Biochemist: The target is an ABC transporter ATP-binding protein from Serratia, possibly one domain of it: MLHALEIAPLAQKNINQISGGELQMCYFAKALVADPDVMILDEPESNLDFYNQAKMIEMLWRLAKERQMTIVLNTHFLNYAERISDKCLLMAKRQSLFGVKSAVLQEDILERYFRVPVRKCRYEHQGASEETFIIALRNLA

The starting design is an 83-residue minibinder: MSKVKVIVKNNNGEVLYEFESDDDELSDEEKQDLIINVFAAYGVFKKEGKVDYVSDEGILTRDVDLTKPSGVFAVMMNLEDDD

Co-folded model of the target and the binder:
Amino acid sequence: MLHALEIAPLAQKNINQISGGELQMCYFAKALVADPDVMILDEPESNLDFYNQAKMIEMLWRLAKERQMTIVLNTHFLNYAERISDKCLLMAKRQSLFGVKSAVLQEDILERYFRVPVRKCRYEHQGASEETFIIALRNLA
Amino acid sequence: MSKVKVIVKNNNGEVLYEFESDDDELSDEEKQDLIINVFAAYGVFKKEGKVDYVSDEGILTRDVDLTKPSGVFAVMMNLEDDD
């Protein structure tokens, strides 16, 4: 029975090699059991495929709405920030900006903070008009 | 010269919080502290209470006073490419 624990180091290596996203989901689930007042997630999408990213992002939104939890999502993905946040914080060297997402997530502000052009795009999904941001590439010639 | 520097100002231009690091990469503890302190400077948190910080390295719990309404707060950082 306890020799299964001696196998755990090999299983941990396999999990670390193959399933960084599974480890991330385990940490997320463990934090939820503790029922914290604030949960800070540091780039939780980085080790997840798109399917699991969508599941996690949707669950974070629901937790904030239903459990009245404060969710702090540190992300590189503009679409997640635009879709689920109530307020946004941008941080760059020597400058920061905090406010409601509509005041913060603007093309000129995002370009200033991230030093790349950003364009707002509108698209239709399931009969609704939705918006997102894309990075405008400039050196493809 | 510091490789990471963050400054938070109020509407009067008064500096409420400053953070500097000579490292170009922040540890999980440093990122957690930075996020908590910046939000505290903006009045989102009081620095007492419990916060769980979830990363690929695990969970860090800190005491933070949570007097603000619930919600989703997105953070987007570009601190490492200043020069």

What does the site look like?

Structural biologist: Binder residues 71 to 78 form a strand between two target strands, hydrogen bonding to target I71, L73 and T75 on one side and K87, L89 and M91 on the other. The binder's first helix covers hydrophobic target residues, including I40, V72, L89 and F98. All structures and binding outcomes here are model predictions, not measurements.

Biochemist: The first step changes the binder by I35Y, K50M and A74W. What happens?

Structural biologist: The variant is less likely to bind, by the model, so the start remains the incumbent, our best design so far. Binder I35 lay against target I40, A74 against target A81, and K50 hardly reached the target. The aromatics may be too bulky, but the new pose is too uncertain to tell.

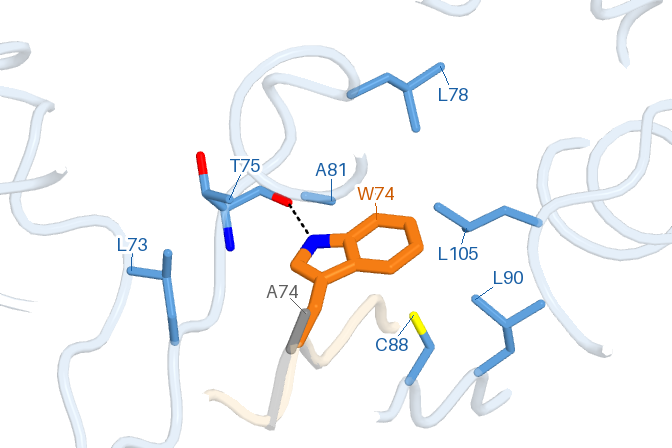
A74W near target L78, A81 and L90, with the old side chain gray, the new one orange and target residues blue. Only one of the repeated predictions is pictured each time, with dashes for its possible hydrogen bonds; a bond that most other predictions lack is treated as absent in the text.

Biochemist: What about K68E and S70P?

Structural biologist: The pair is expected to help, and both are carried forward. Binder K68 had no stable partner, whereas E68 forms a salt bridge with target K87. P70 keeps serine's contacts with target Q68 and M69 and may stiffen the loop, though binder G71 loses its backbone bond to M69.

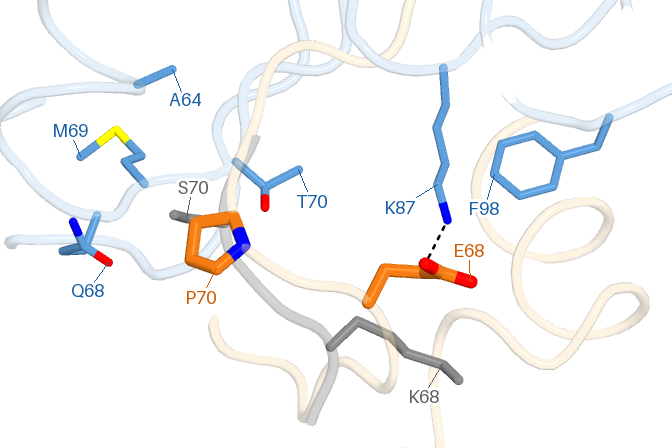
S70P and K68E with target Q68, M69 and K87.

Biochemist: And T61R with E68K?

Structural biologist: That is inferior by the score and is dropped. Binder T61 rested on target P36 and M39, while arginine finds no lasting contact. Restoring lysine also removes the salt bridge to target K87, so either loss could matter.

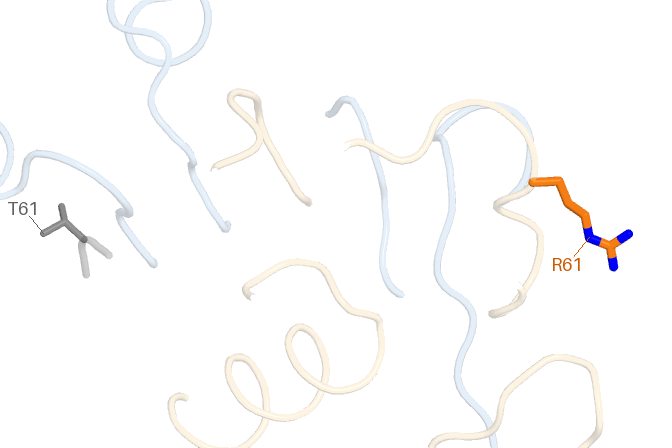
T61R, with the old binder laid onto the new pose and no target residue close enough to draw.

Biochemist: How do V72E and F73L fare?

Structural biologist: They are expected to hurt badly, and no reliable pose emerges. Binder V72 sat against target I84 and S85, and F73 against target T70 and K87. I suspect the cost of burying glutamate, although leucine also removes an aromatic surface.

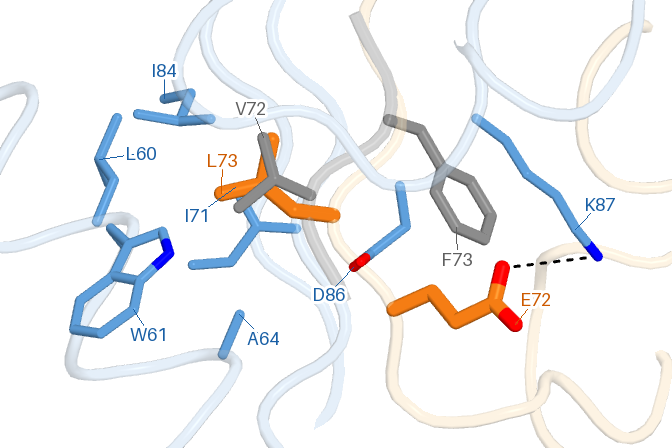
F73L and V72E near target I71, I84 and K87.

Biochemist: Next come I35T, F39Y and E57K.

Structural biologist: By the model, that design is far less likely to bind, and its placement is uncertain. In the incumbent, binder I35 touches target N74, F39 covers target V72, L89 and F98, and E57 meets target Y27. The two new hydroxyls may be hard to satisfy in a largely hydrophobic interface.

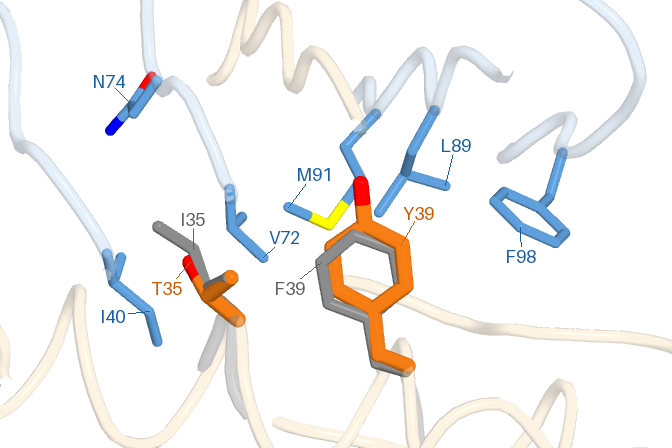
F39Y and I35T with target V72, N74, L89 and F98.

Biochemist: What do V38T, F39L and V72I do?

Structural biologist: The score is about level, so the incumbent stays. Binder T38 still contacts target L89 and M91, and L39 keeps phenylalanine's partners. I72 reaches further, adding target W61 and A64, but the set brings no net gain.

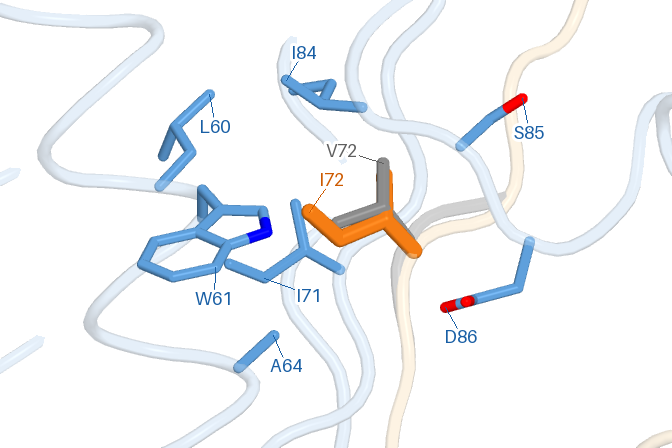
V72I with target W61, A64, I84 and S85.

Biochemist: And R62A with L79F?

Structural biologist: This design is superior by the score and becomes the incumbent. Binder A62 keeps the backbone bonds to target D37 and V38, which need no long side chain. F79 retains target M91 and A92 and adds K93, plausibly because the ring offers more surface. Neither change is tested alone.

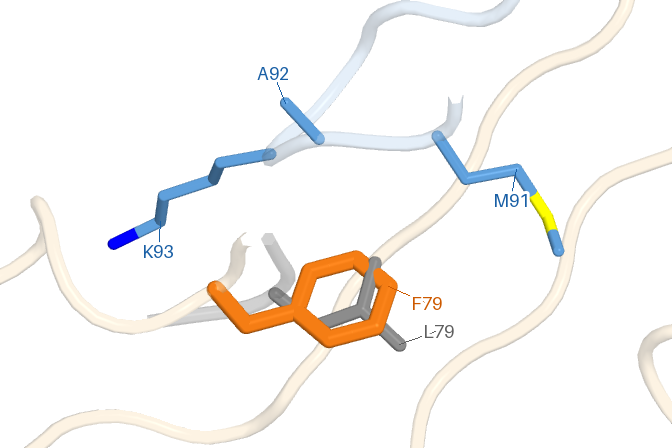
L79F with target M91, A92 and K93.

Biochemist: How about L34Y and F73Y?

Structural biologist: Together they are expected to hurt greatly. Binder Y34 still touches target M91, and Y73 keeps its strand bonds while trading target V72 for F98. Binder Y42 loses its packing on target L89 and S96, suggesting a displaced helix, but this step cannot say which tyrosine is responsible.

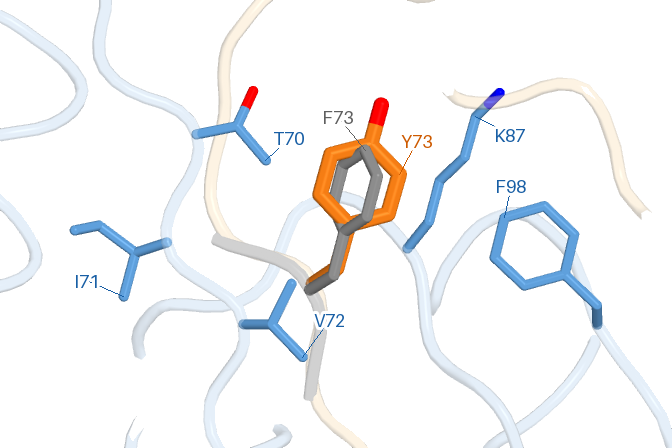
F73Y with target T70, V72, K87 and F98.

Biochemist: Then P69S, G71R and V72Y?

Structural biologist: The model makes binding less likely. Binder position 69 contributes little contact either way, and Y72 adds target L60, W61 and I71. However, R71 puts a positive charge beside target K87, where glycine made only backbone bonds. Repulsion or crowding may outweigh the extra packing.

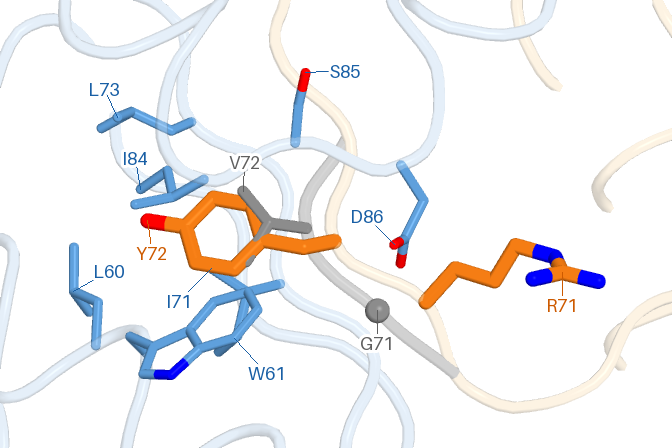
V72Y and G71R with target L60, W61, I71 and D86.

Biochemist: What follows from Y42H and A62R?

Structural biologist: The result is inferior by the score. Binder Y42 lay across target L89, S96, L97 and F98, with hydrogen bonds to S96 and L97. The smaller histidine keeps only an S96 bond and the F98 contact. Since binder R62 preserves its backbone bonds, histidine is the likelier cause.

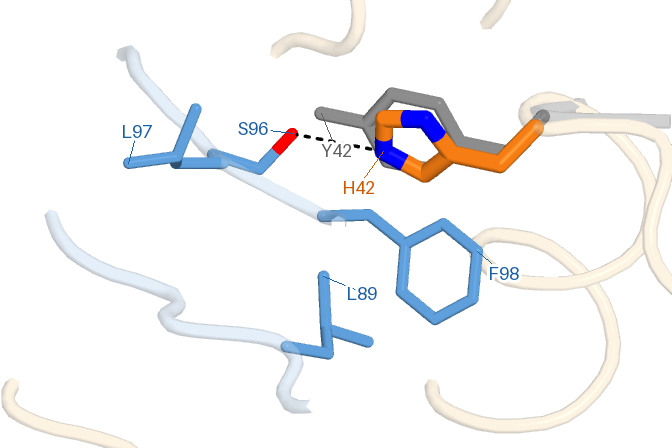
Y42H with target L89, S96, L97 and F98.

Biochemist: And S2P, A62R and D63P?

Structural biologist: They are expected to hurt. Binder P2 still bonds to target K93, now through backbone, but positions 62 and 63 lose their bonds to target D37 and V38. Arginine kept its bonds in the previous step, so I suspect P63, which lacks an amide hydrogen and restricts the backbone.

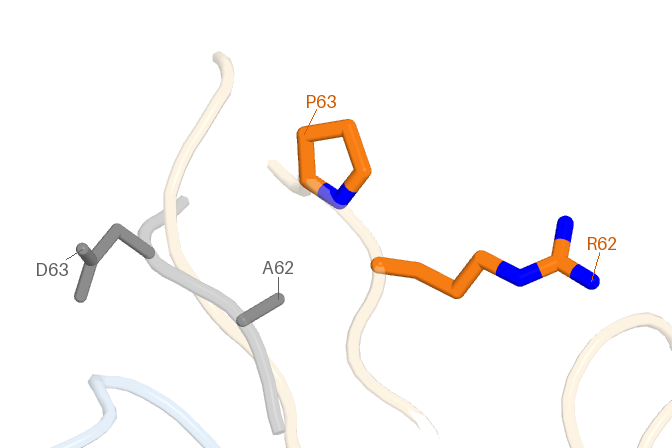
A62R and D63P, with the old binder laid onto the new pose and no target residue near enough to show.

Biochemist: What about T61N with L66G?

Structural biologist: Binding becomes less likely, by the model. Binder T61 gives up target P36 and M39, and L66 gives up target V38 and T70. Neither replacement finds a stable partner, perhaps because both lack the methyl groups that suited those surfaces.

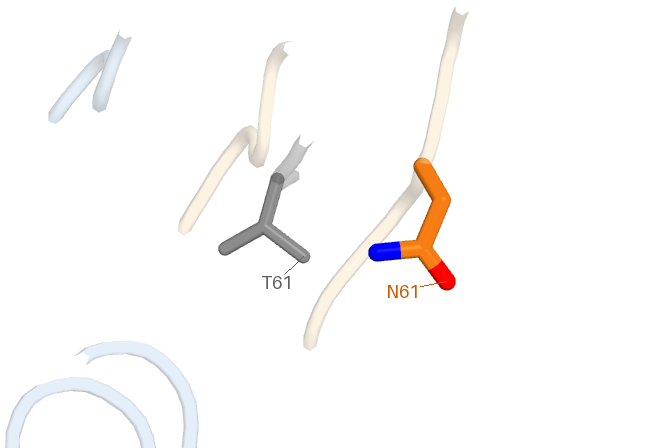
T61N, with the old binder laid onto the new pose and no target residue within drawing range.

Biochemist: How do I35Y and F39S compare with the incumbent?

Structural biologist: They are far inferior by the score, with no dependable pose. Serine is probably too small and polar to cover target V72, L89 and F98. Tyrosine may also fit poorly where binder I35 met target N74.

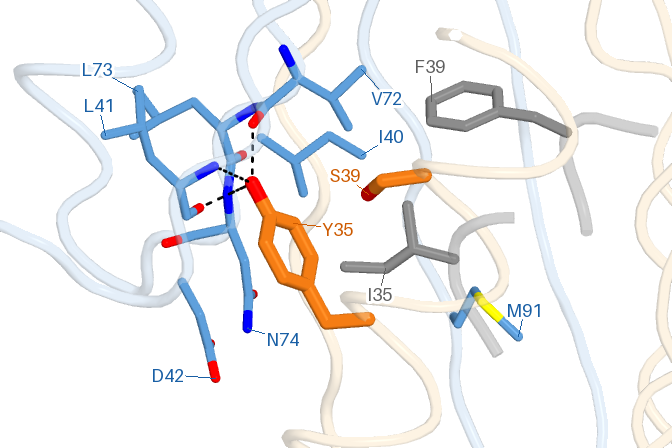
I35Y and F39S near target I40, V72 and N74.

Biochemist: And I7Q, F39D and Y42F?

Structural biologist: These are expected to hurt severely, and the model cannot place the binder confidently. Aspartate would bring charge to the hydrophobic patch under binder F39. F42 lacks tyrosine's hydrogen-bonding hydroxyl, and Q7 replaces a residue resting on target R94, so there are several candidate causes.

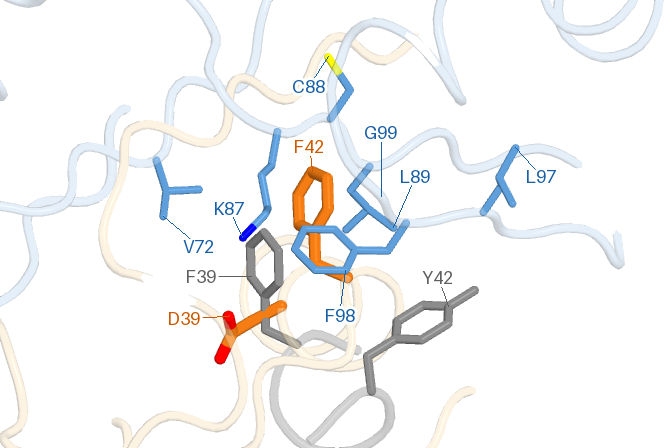
Y42F and F39D, with the variant laid onto the earlier design's pose, near target V72, L89 and F98.

Biochemist: Next are E57V, V75H and N78W.

Structural biologist: That variant is much less likely to bind, by the model. Binder V57 adds target Q24 to its Y27 contact, and H75 adds target M91 to N74 and L89, though histidine may crowd the strand. W78 still touches target F114 but loses asparagine's hydrogen bond to the backbone of target Y113.

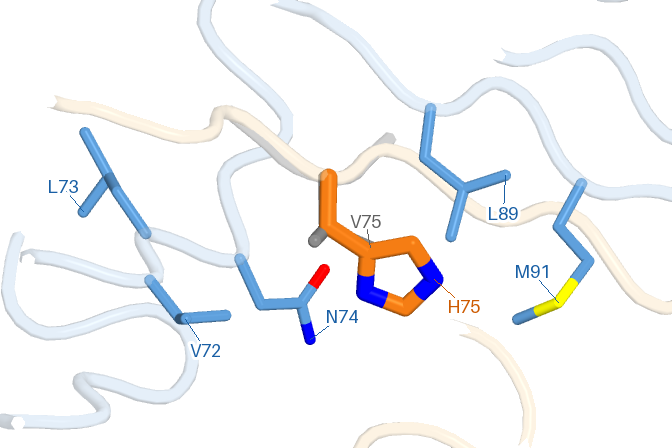
V75H with target N74, L89 and M91.

Biochemist: What about F39M and V75A?

Structural biologist: By the score, they are inferior. Binder M39 keeps target V72 and F98 but loses L89, while A75 keeps its strand bonds but loses target N74. Together they probably leave this region underfilled.

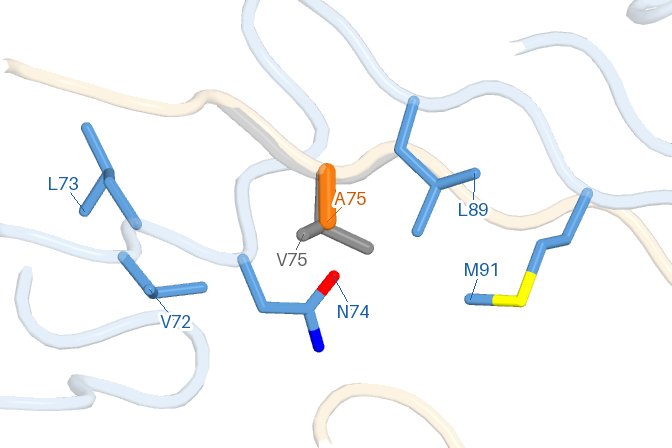
V75A with target N74, L89 and M91.

Biochemist: And I36M, L60Y and F73Y?

Structural biologist: The combination is expected to help, and all three are kept. Binder M36 and Y60 touch target I40 as their predecessors did, and Y73 again trades target V72 for F98. The contacts don't clearly explain the gain. Still, Y73 is evidently tolerated here, which points to L34Y in the earlier pairing.

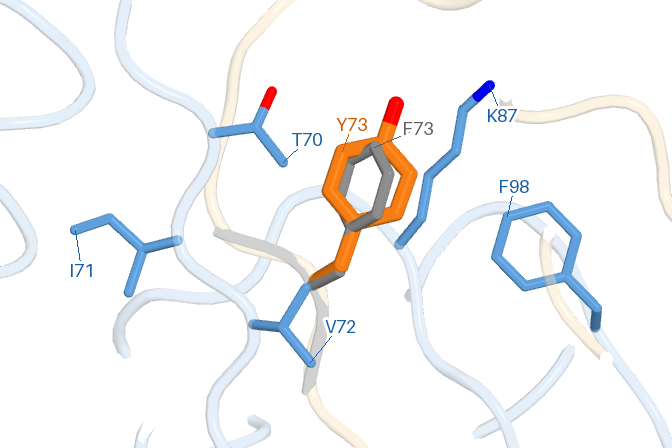
F73Y with target T70, V72, K87 and F98.

Biochemist: How do D28S, F39L and E80S fare?

Structural biologist: This design is more likely to bind, by the model, and replaces the incumbent. Binder D28 sat near the like charge of target D42, whereas S28 hydrogen bonds to it. S80 bonds to target R115, which glutamate only grazed. L39 keeps the same partners and appeared in the level step, so the serines are plausible contributors.

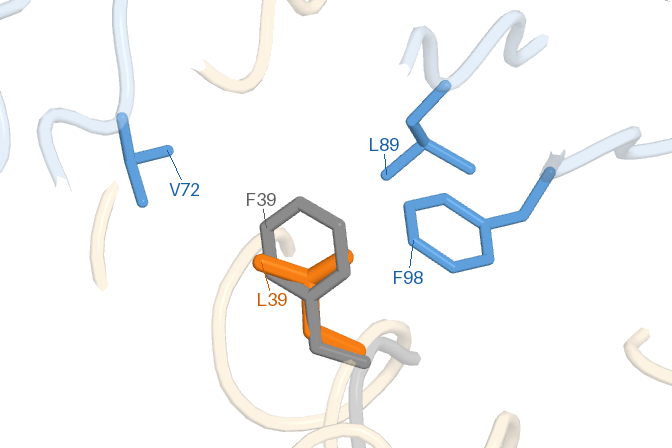
F39L with target V72, L89 and F98.

Biochemist: And Q32S, V44S and D63T?

Structural biologist: They are far inferior by the score. Binder position 32 loses target I40, position 44 loses target F98, and position 63 loses its bond to the backbone of target D37. Removing the like charge beside D37 apparently does not compensate.

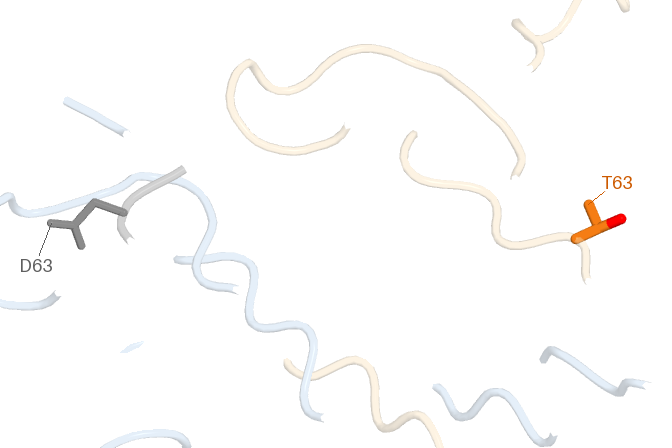
D63T, with the old binder laid onto the new pose and no target residue close enough to appear.

Biochemist: Which design is best overall?

Structural biologist: The one completed by D28S, F39L and E80S, which also carries I36M, L60Y, R62A, K68E, S70P, F73Y and L79F. It is far superior to the start by the score, with a confidently predicted interface: MSKVKVIVKNNNGEVLYEFESDDDELSSEEKQDLIMNVLAAYGVFKKEGKVDYVSDEGIYTADVDLTEPPGVYAVMMNFSDDD

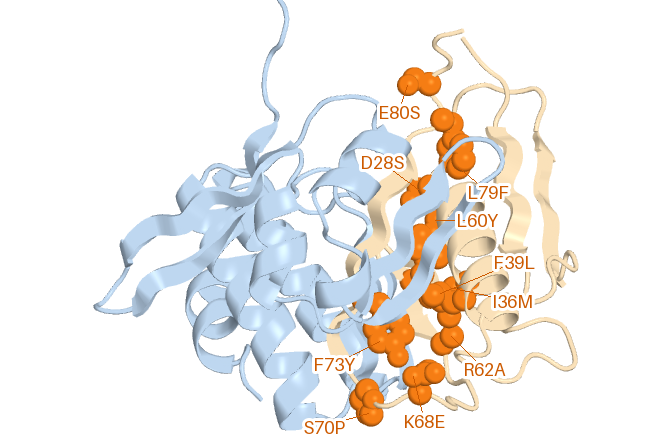
The whole final complex, target pale blue and binder pale orange, with side chains that differ from the start as orange spheres.

Biochemist: So what does this target want from a binder?

Structural biologist: The predictions favor backbone pairing through binder residues 71 to 78, and through 60 to 63 along target D37 to I40. On the main strand, they favor glycine at 71, valine or isoleucine at 72, an aromatic at 73, alanine at 74, valine at 75 and asparagine at 78.

Over target V72, L89 and F98, they favor leucine or phenylalanine at binder 39 and tyrosine at 42, supported by L34, I35 and V44. At the edges, they favor binder T61 and L66 for packing, F79 against target K93, E68 opposite target K87, and serines at 28 and 80 for target D42 and R115.

They disfavor polar or charged residues at binder 39, charge at 72, tyrosine at 34 or 35, proline at 63 and positive charge beside target K87. Because every step combines changes, each single-position preference remains an inference.